Variants of a minibinder against endoribonuclease YbeY

The starting design was a helical minibinder of 86 residues that lay against endoribonuclease YbeY from Coriobacteriia, mainly through its second and third helices and the loop joining them. All structures and effects on binding were computed, not measured.

Target sequence: MAVTVLISSDEGLEAPIGEDEIMRIAAFVLEREGIEIPVELSVSFVGASEMRDLNRSWRGIDEPTDVLSFECDRPDSKDSLAGRPGCEQPLELGDVILAPEIIAAQATGFKNTAADECRLMLVHGLLHLLGWDHIAEEDAEAMEAREDELLRGLGRQRDARRPIAIAPTTRHPRRTETEGSSCDTGL

Starting design: SFDGLYEFLRENLSDPVAAEFLELLDRQLGKILARPDVSGKIHQQRLERLESLMRGQADAWNEYRRENGIAPDDVAAMKAWLDALQ

The two are predicted to dock like this:
């Protein structure tokens, strides 16, 4: 499976994890979620002020947040052009936007490293691109369980004797973006 | 630019087939524009890829229909071709 990740950071921001790890996490999550076609997505690191502006403008919430996801095509969408013969473009999954400043502050409160918190937020954002949500309590519990499974698998990949011990979505309620961008299913 | 893409589709496809491709273009364009242009670069990249995709598909349809003796305005054959490519 080919995964293309467009990675960017605003000037002066350092991502808590490196680009090679971002690519590895994205590839792992998409493979474990059963994605078998070529895909593309973006991962962007922005400052708290820009995150607040995005959250206000696109979600109607005037405060910064740790992660936002903007969905585009789902793998099974009939509106997708990817995977058609004569089309060599990957499936456009969408965008994950991360705020390292907010993530680092959250990590301190949960006794995690900023890198581990960022890994969780990236996994969380990727699952949103694939159609997971946590509006209902049942869905939130299912999504948290899947996040834990994926993080444990990633930890075994990196260090077989040191699983990632994170349960961040069990710290709800949190004002993370949900599928407000899924209006593309109504087209 | 998308002005050029619209012109290309209308000039290289029959009217009824062009209308179908234009509807597809409008849906895909709407998906891109429904999301923020983070870092000022993501929209341009996705728009360029969409243009390349639409041009490629129009060309591929024309090649396929010519090879198979299909009339250029046969929308049903075009839709079947798109569906069979899954």
């Amino acid at each position: 499976m080919a995964v293309t990740v467009l990675i960017s950071s605003d000037e002066g921001l350092e991502a808590p994890i490196g680009e090679d790890e971002i690519m590895r996490i994205a590839a792992f999550v998409l493979e474990r979620e059963g994605i078998e076609i070529p895909v593309e997505l973006s991962v962007s690191f922005v400052g708290a002020s820009e995150m607040r502006d995005l959250n206000r403008s696109w979600r109607g919430i005037d405060e910064p947040t740790d992660v936002l996801s903007f969905e585009c095509d789902r793998p099974d969408s009939k509106d997708s052009l990817a995977g058609r013969p004569g089309c060599e473009q990957p499936l456009e999954l969408g965008d994950v936007i991360l705020a390292p400043e907010i993530i680092a502050a959250q990590a301190t409160g949960f006794k995690n490293t900023a890198a581990d918190e960022c890994r969780l937020m990236l996994v969380h954002g990727l699952l949103h691109l694939l159609g997971w949500d946590h509006i209902a309590e049942e869905d939130a519990e299912a999504m948290e369980a899947r996040e834990d499974e994926l993080l444990r698998g990633l930890g075994r990949q990196r260090d077989a004797r040191r699983p990632i011990a994170i349960a961040p979505t069990t710290r709800h309620p949190r004002r993370t973006e949900t599928e407000g961008s899924s209006c593309d299913t109504g087209l | 630019s998308f002005d050029g893409l619209y012109e290309f589709l209308r000039e290289n496809l029959s009217d009824p087939v062009a209308a179908e491709f234009l509807e597809l273009l409008d849906r895909q364009l709407g998906k891109i524009l429904a999301r923020p242009d983070v870092s000022g670069k993501i929209h341009q990249q996705r728009l360029e890829r969409l243009e390349s995709l639409m041009r490629g598909q129009a060309d591929a349809w024309n090649e396929y229909r010519r090879e198979n003796g299909i009339a250029p305005d046969d929308v049903a054959a075009m839709k079947a071709w798109l569906d069979a490519l899954q």

The binder's connecting loop set P36 and V38 against a hydrophobic patch formed by target L54, W58, F70 and I97. On either side, binder K31, R35, R46 and R49 paired with acidic target side chains, while binder L24, Q28 and L53 gathered around L81 in a long target loop. Each step was made on the incumbent, the best design up to that point.

Step 1 combined R35W and P36M in the connecting loop. Against the incumbent, the variant was predicted to bind far more weakly. R35 had lain against target F70 and C72 and paired with D95, while P36 had nestled into the hydrophobic patch. The variant could not be placed reliably, so the loss of both a charge and a rigid ring is only a plausible cause.

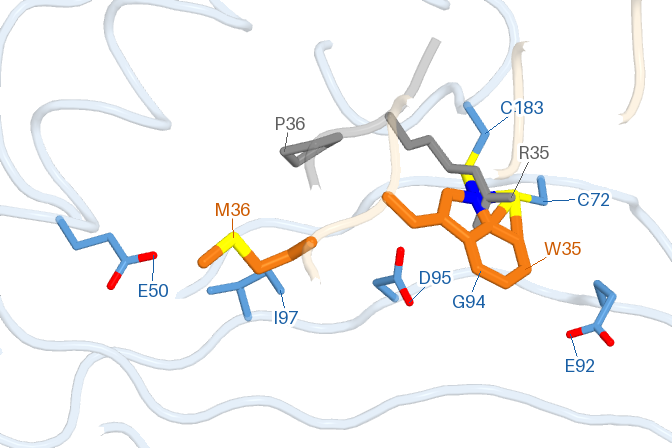
R35W and P36M near target C72, E92, D95 and I97, with old side chains in gray, new ones in orange and target residues in blue. Throughout, dashed lines are the polar contacts of just the one model drawn; the text goes by what most predictions agree on, which may be fewer bonds.

Step 2 made R49Q in the third helix. According to the prediction, it bound worse than the incumbent. R49 had formed a salt bridge with target E40, which neutral glutamine cannot reproduce, though the new contacts remained uncertain.

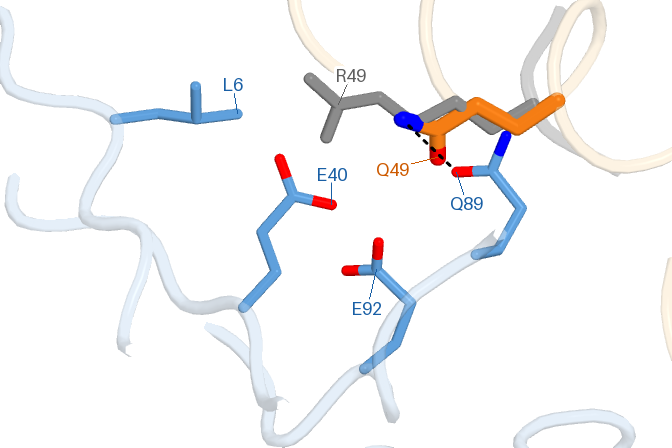
R49Q near target L6, E40, Q89 and E92.

Step 3 made Q28M in the second helix. Its computed binding was less strong than the incumbent's. Q28 had touched target L81 and hydrogen bonded to the backbone of target D79. No dependable arrangement emerged, but methionine lacks the amide that probably anchored this spot.

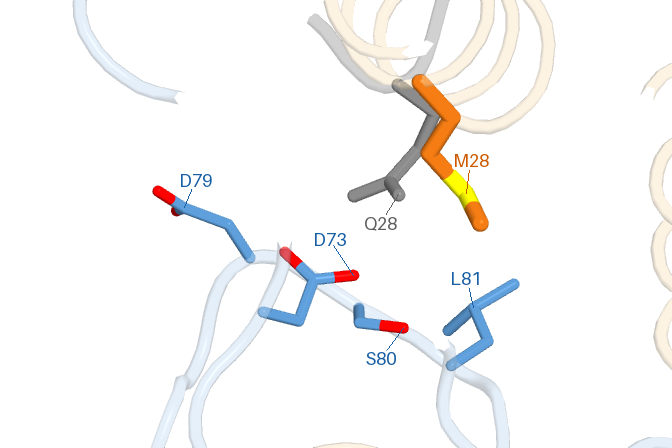
Q28M near target D79, S80 and L81.

Step 4 paired L24Y in the second helix with R46E in the third. Variant and incumbent were predicted to bind about equally. Y24 kept the contact with target L81, hydrogen bonded to its backbone and reached target S80. E46 gave up arginine's salt bridges to target E92 and D95 and sat near like charges. Gain and loss may have cancelled, or both may have mattered little. Neither change was kept.

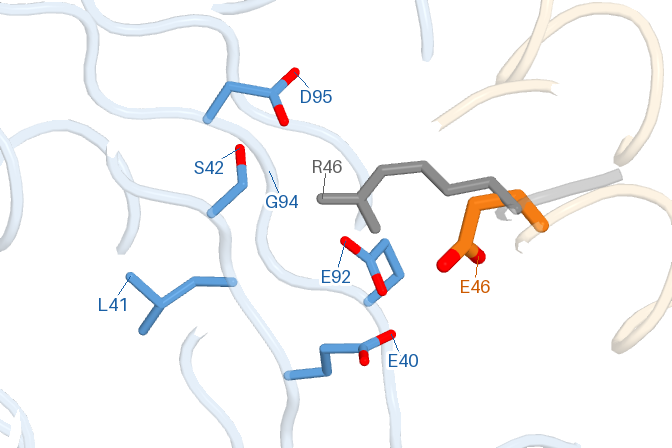
R46E near target E40, E92, G94 and D95.

Step 5 combined R35V with I42V in the third helix. The prediction had this variant binding worse than the incumbent. Valine cannot replace the R35 salt bridge to target D95, and it is shorter than the isoleucine that had met target L6. With the complex poorly defined, neither change could be singled out.

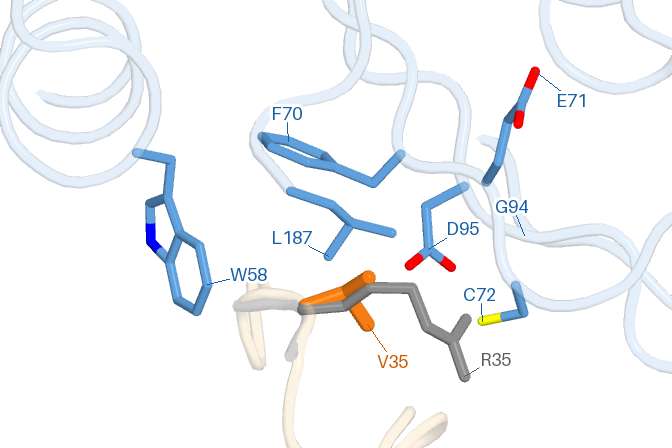
R35V near target W58, F70, C72 and D95.

Step 6 made K31R in the second helix along with I42N. Modelled binding fell below the incumbent's. K31 had rested on target C72 and paired with D73. Arginine preserves that charge in a bulkier group, while asparagine makes the partner of target L6 polar. Either might fit less well, but there was no trustworthy placement to tell from.

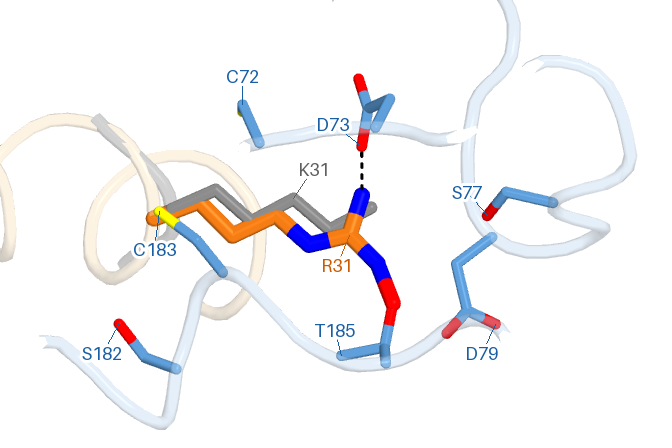
K31R near target C72, D73 and D79.

Step 7 joined V38N with R49H. Beside the incumbent, the variant was expected to bind far more weakly. V38 had made a nonpolar contact with target I97, for which asparagine is ill suited, and histidine is a short, mostly neutral partner for target E40. These are inferences from the old contacts, as the new ones were unresolved.

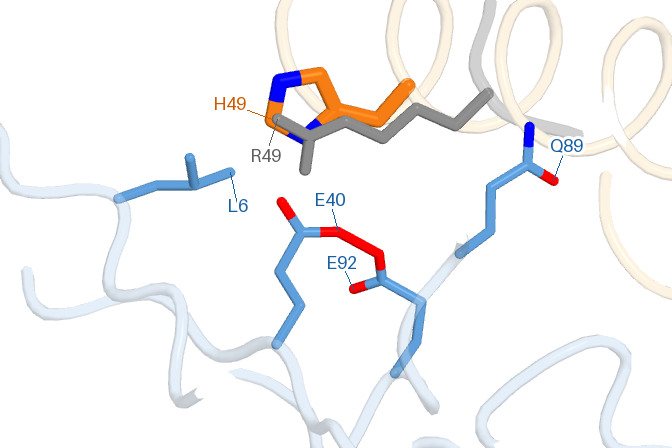
R49H near target L6, E40, Q89 and E92.

Step 8 made L53T in the third helix. According to the prediction, it bound better, and it replaced the starting design as incumbent. Leucine had touched target L81, C87 and Q89. Threonine let go of L81, stayed against C87 and hydrogen bonded to Q89, suggesting that a small polar group suits this partly polar site. Binder V38 also gained a contact with target S44.

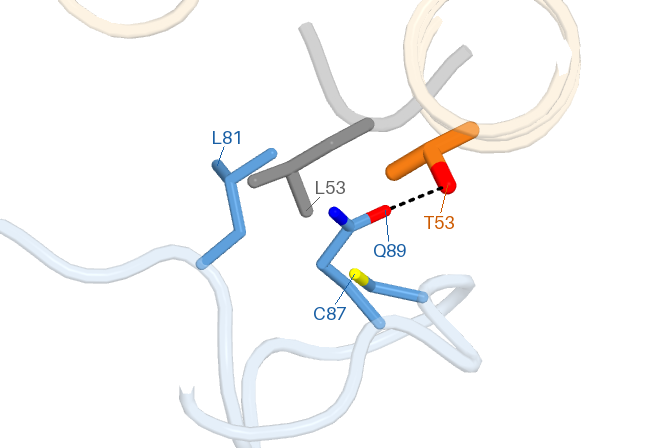
L53T near target L81, C87 and Q89.

Step 9 combined L82Y in the fourth helix with L85A in the tail. Computed binding was far stronger than the incumbent's, and both changes were carried forward. The two leucines had only grazed the target loop. Y82 now lay against target R84 and made a backbone hydrogen bond to it, A85 fitted against target R84 and P85, and binder D83 gained a salt bridge to R84. Together the changes probably let this end of the binder settle closer.

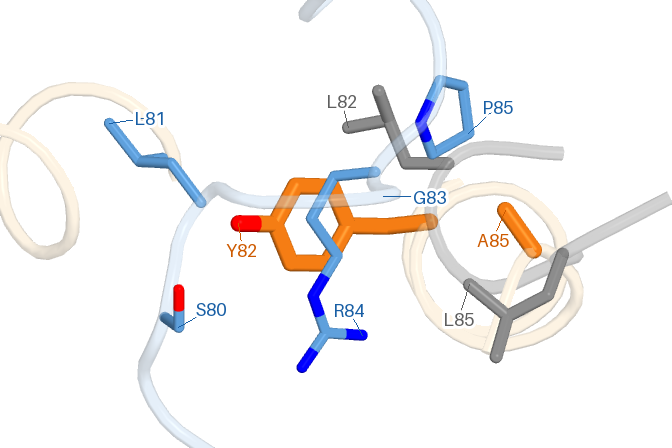
L82Y and L85A near target G83, R84 and P85.

Step 10 made R49N and Y82F. Variant and incumbent came out about level in predicted binding, and the incumbent stayed. N49 still touched target Q89 but lost the salt bridges to target E40 and E92. F82 retained both interactions with target R84, so the tyrosine hydroxyl seemed dispensable. The contacts do not explain why losing R49 was tolerated here but not in step 2.

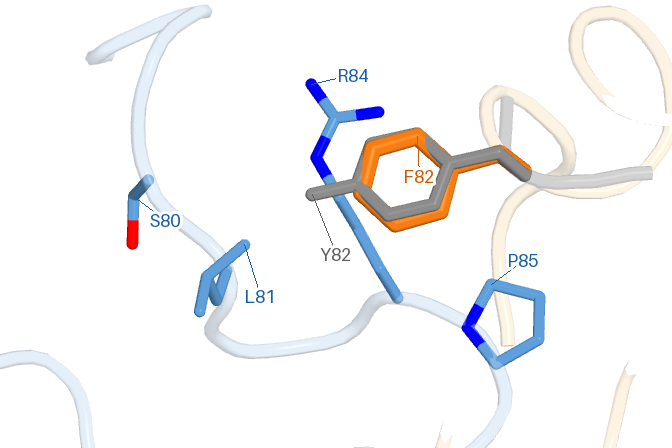
Y82F near target R84 and P85.

Step 11 made R46E alone. By the prediction it bound about as well as the incumbent, and it was not adopted. The salt bridges to target E92 and D95 vanished, and the glutamate sat close to target E40 and E92. That looks unfavorable, yet the result agreed with step 4, suggesting that those bridges contributed little.

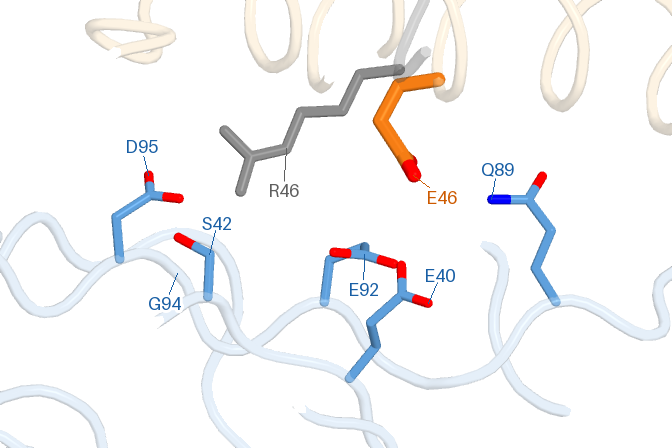
R46E near target E40, E92 and D95.

Step 12 paired L24G with A85L. Its modelled binding was far weaker than the incumbent's. Glycine all but lost the contact with target L81. Leucine met target G86 instead of R84 and P85, and binder Y82 lost its backbone hydrogen bond to R84. The bulkier tail may have unseated this end, although glycine could also have loosened the second helix.

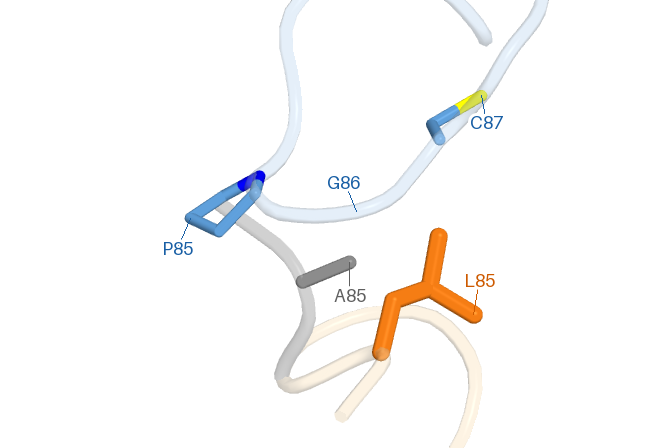
A85L near target P85, G86 and C87, with the old binder laid onto the new pose.

Step 13 made R35K. Compared with the incumbent, it was predicted to bind more weakly. Lysine still rested on target F70 and C72 but lacked the salt bridge that arginine had by then formed with target E92. Since the charge was unchanged, arginine's reach and broad guanidinium group probably mattered.

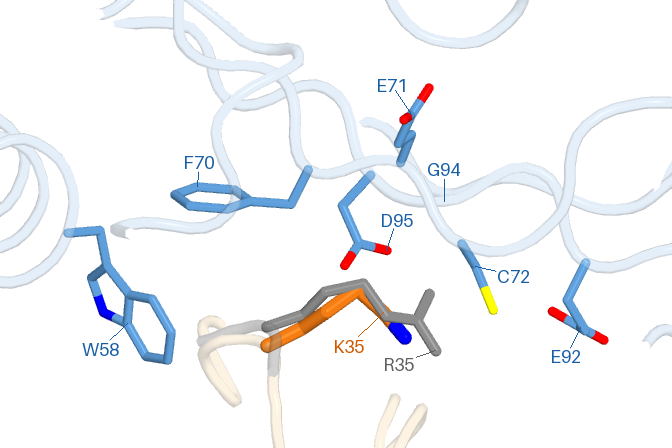
R35K near target F70, C72 and E92.

Step 14 combined L24I with D37P in the connecting loop. The prediction had it binding better, and it became the incumbent. I24 touched target L81 more faintly than leucine had, and P37 brushed target W58 where aspartate had no lasting partner. Nearby, binder V38 gained a contact with target L54, and binder I42 with target L6. Proline may have stiffened the loop in a useful shape, but neither change was tested alone.

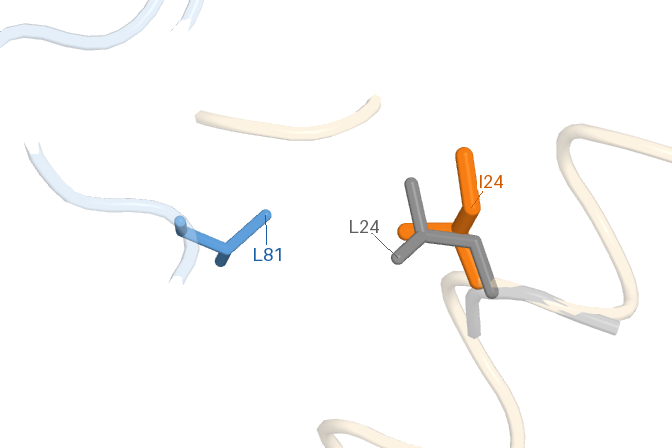
L24I near target L81.

Step 15 made Q28D and P36V. Computed binding dropped far below the incumbent's, and the variant's position was uncertain. Aspartate would bring a negative charge toward target D79, where glutamine had supplied a hydrogen bond. Valine would remove the ring that had fitted against target L54, W58 and F70. Either could account for the drop.

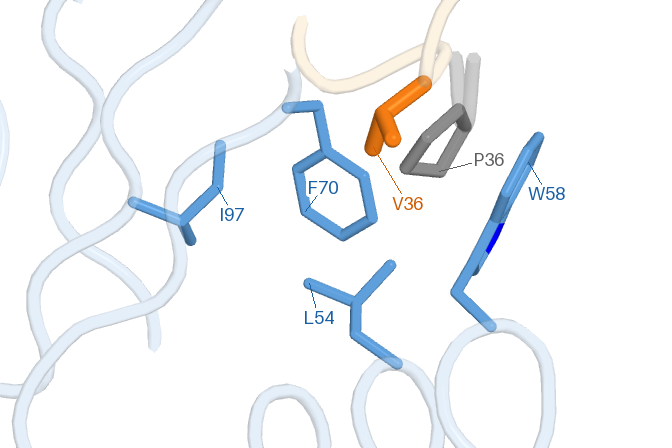
P36V near target L54, W58, F70 and I97.

Step 16 paired R27K in the second helix with Q57M in the third. Variant and incumbent were expected to bind about alike, so neither change was kept. K27 preserved the salt bridge to target D79. M57 traded a hydrogen bond to the backbone of target P85 for wider packing against target L81, G86 and C87, perhaps an even exchange.

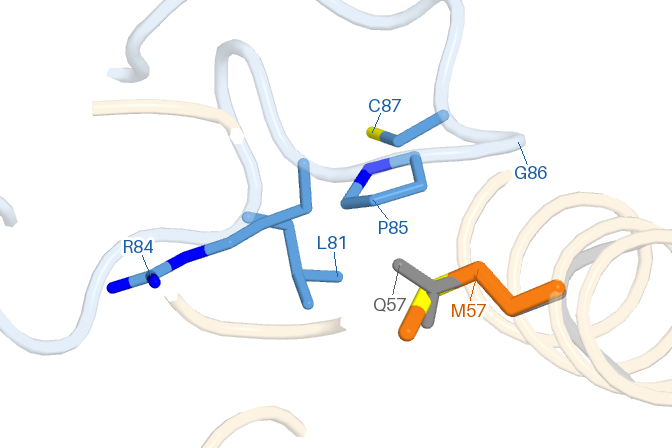
Q57M near target L81, P85, G86 and C87.

Step 17 combined K31Q and Q57I. According to the prediction, the variant bound worse than the incumbent. Q31 hydrogen bonded to target D73 but lost lysine's salt bridges to D73 and D79. I57 touched only target C87, giving up glutamine's hold on target P85 and G86. Both losses may have contributed.

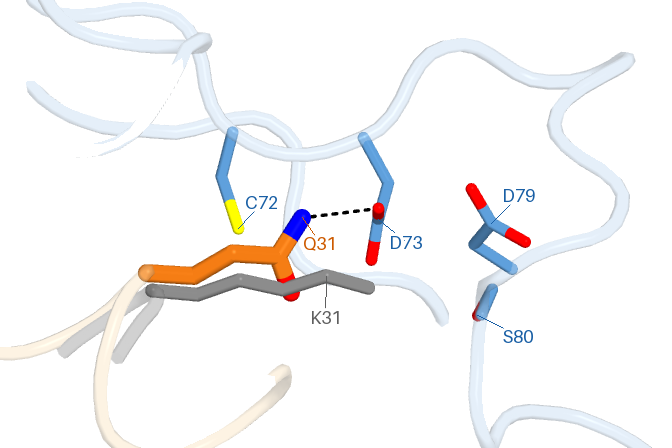
K31Q near target C72, D73 and D79.

Step 18 made R55K in the third helix and A71P in the following loop. Modelled binding was about as strong as that of the incumbent, which was retained. Neither position had a lasting target contact before or after, which probably explains the indifference.

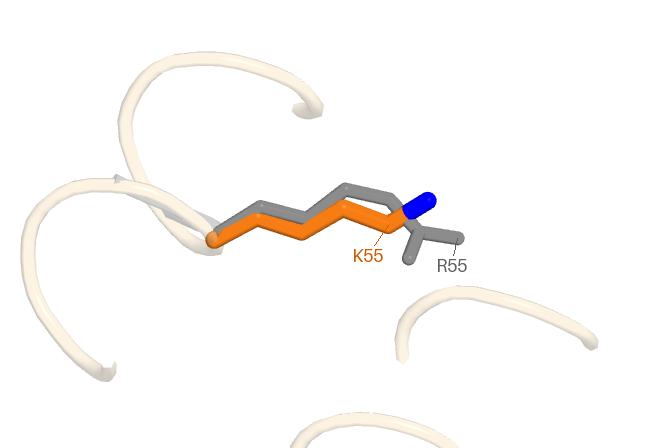
R55K, with no target residue close enough to be drawn.

The best design overall came from step 14. It carried L24I, D37P, L53T, L82Y and L85A, and was predicted to bind far better than the starting design.

Final design: SFDGLYEFLRENLSDPVAAEFLEILDRQLGKILARPPVSGKIHQQRLERLESTMRGQADAWNEYRRENGIAPDDVAAMKAWYDAAQ

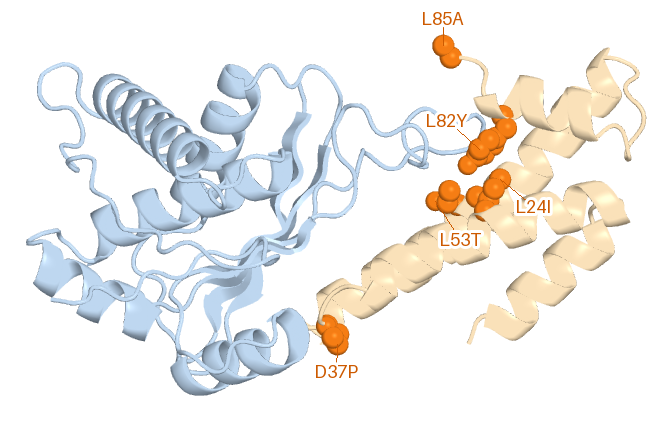
The final complex, with the target in pale blue, the binder in pale orange and side chains that differ from the start as orange spheres.

The predictions favor a binder that covers the target's hydrophobic patch while holding its long loop. Single changes support arginine at binder position 35, reaching past target F70 to E92 and D95, glutamine at 28 for the backbone of target D79, and threonine at 53 for target Q89. Paired changes suggest, less firmly, prolines at binder positions 36 and 37, nonpolar side chains at 38 and 42, lysine at 31 for target D73 and D79, and an aromatic ring at 82 with a small residue at 85 beside target R84.

The predictions argue against replacing binder R35, even with lysine, or Q28, and against the combinations that put polar groups at 38 or 42, or glycine at 24 with bulk at 85. Not every salt bridge appeared necessary: binder R49 mattered in the starting design but was replaceable later alongside Y82F, and binder R46 tolerated a reversal of charge with little predicted effect on binding.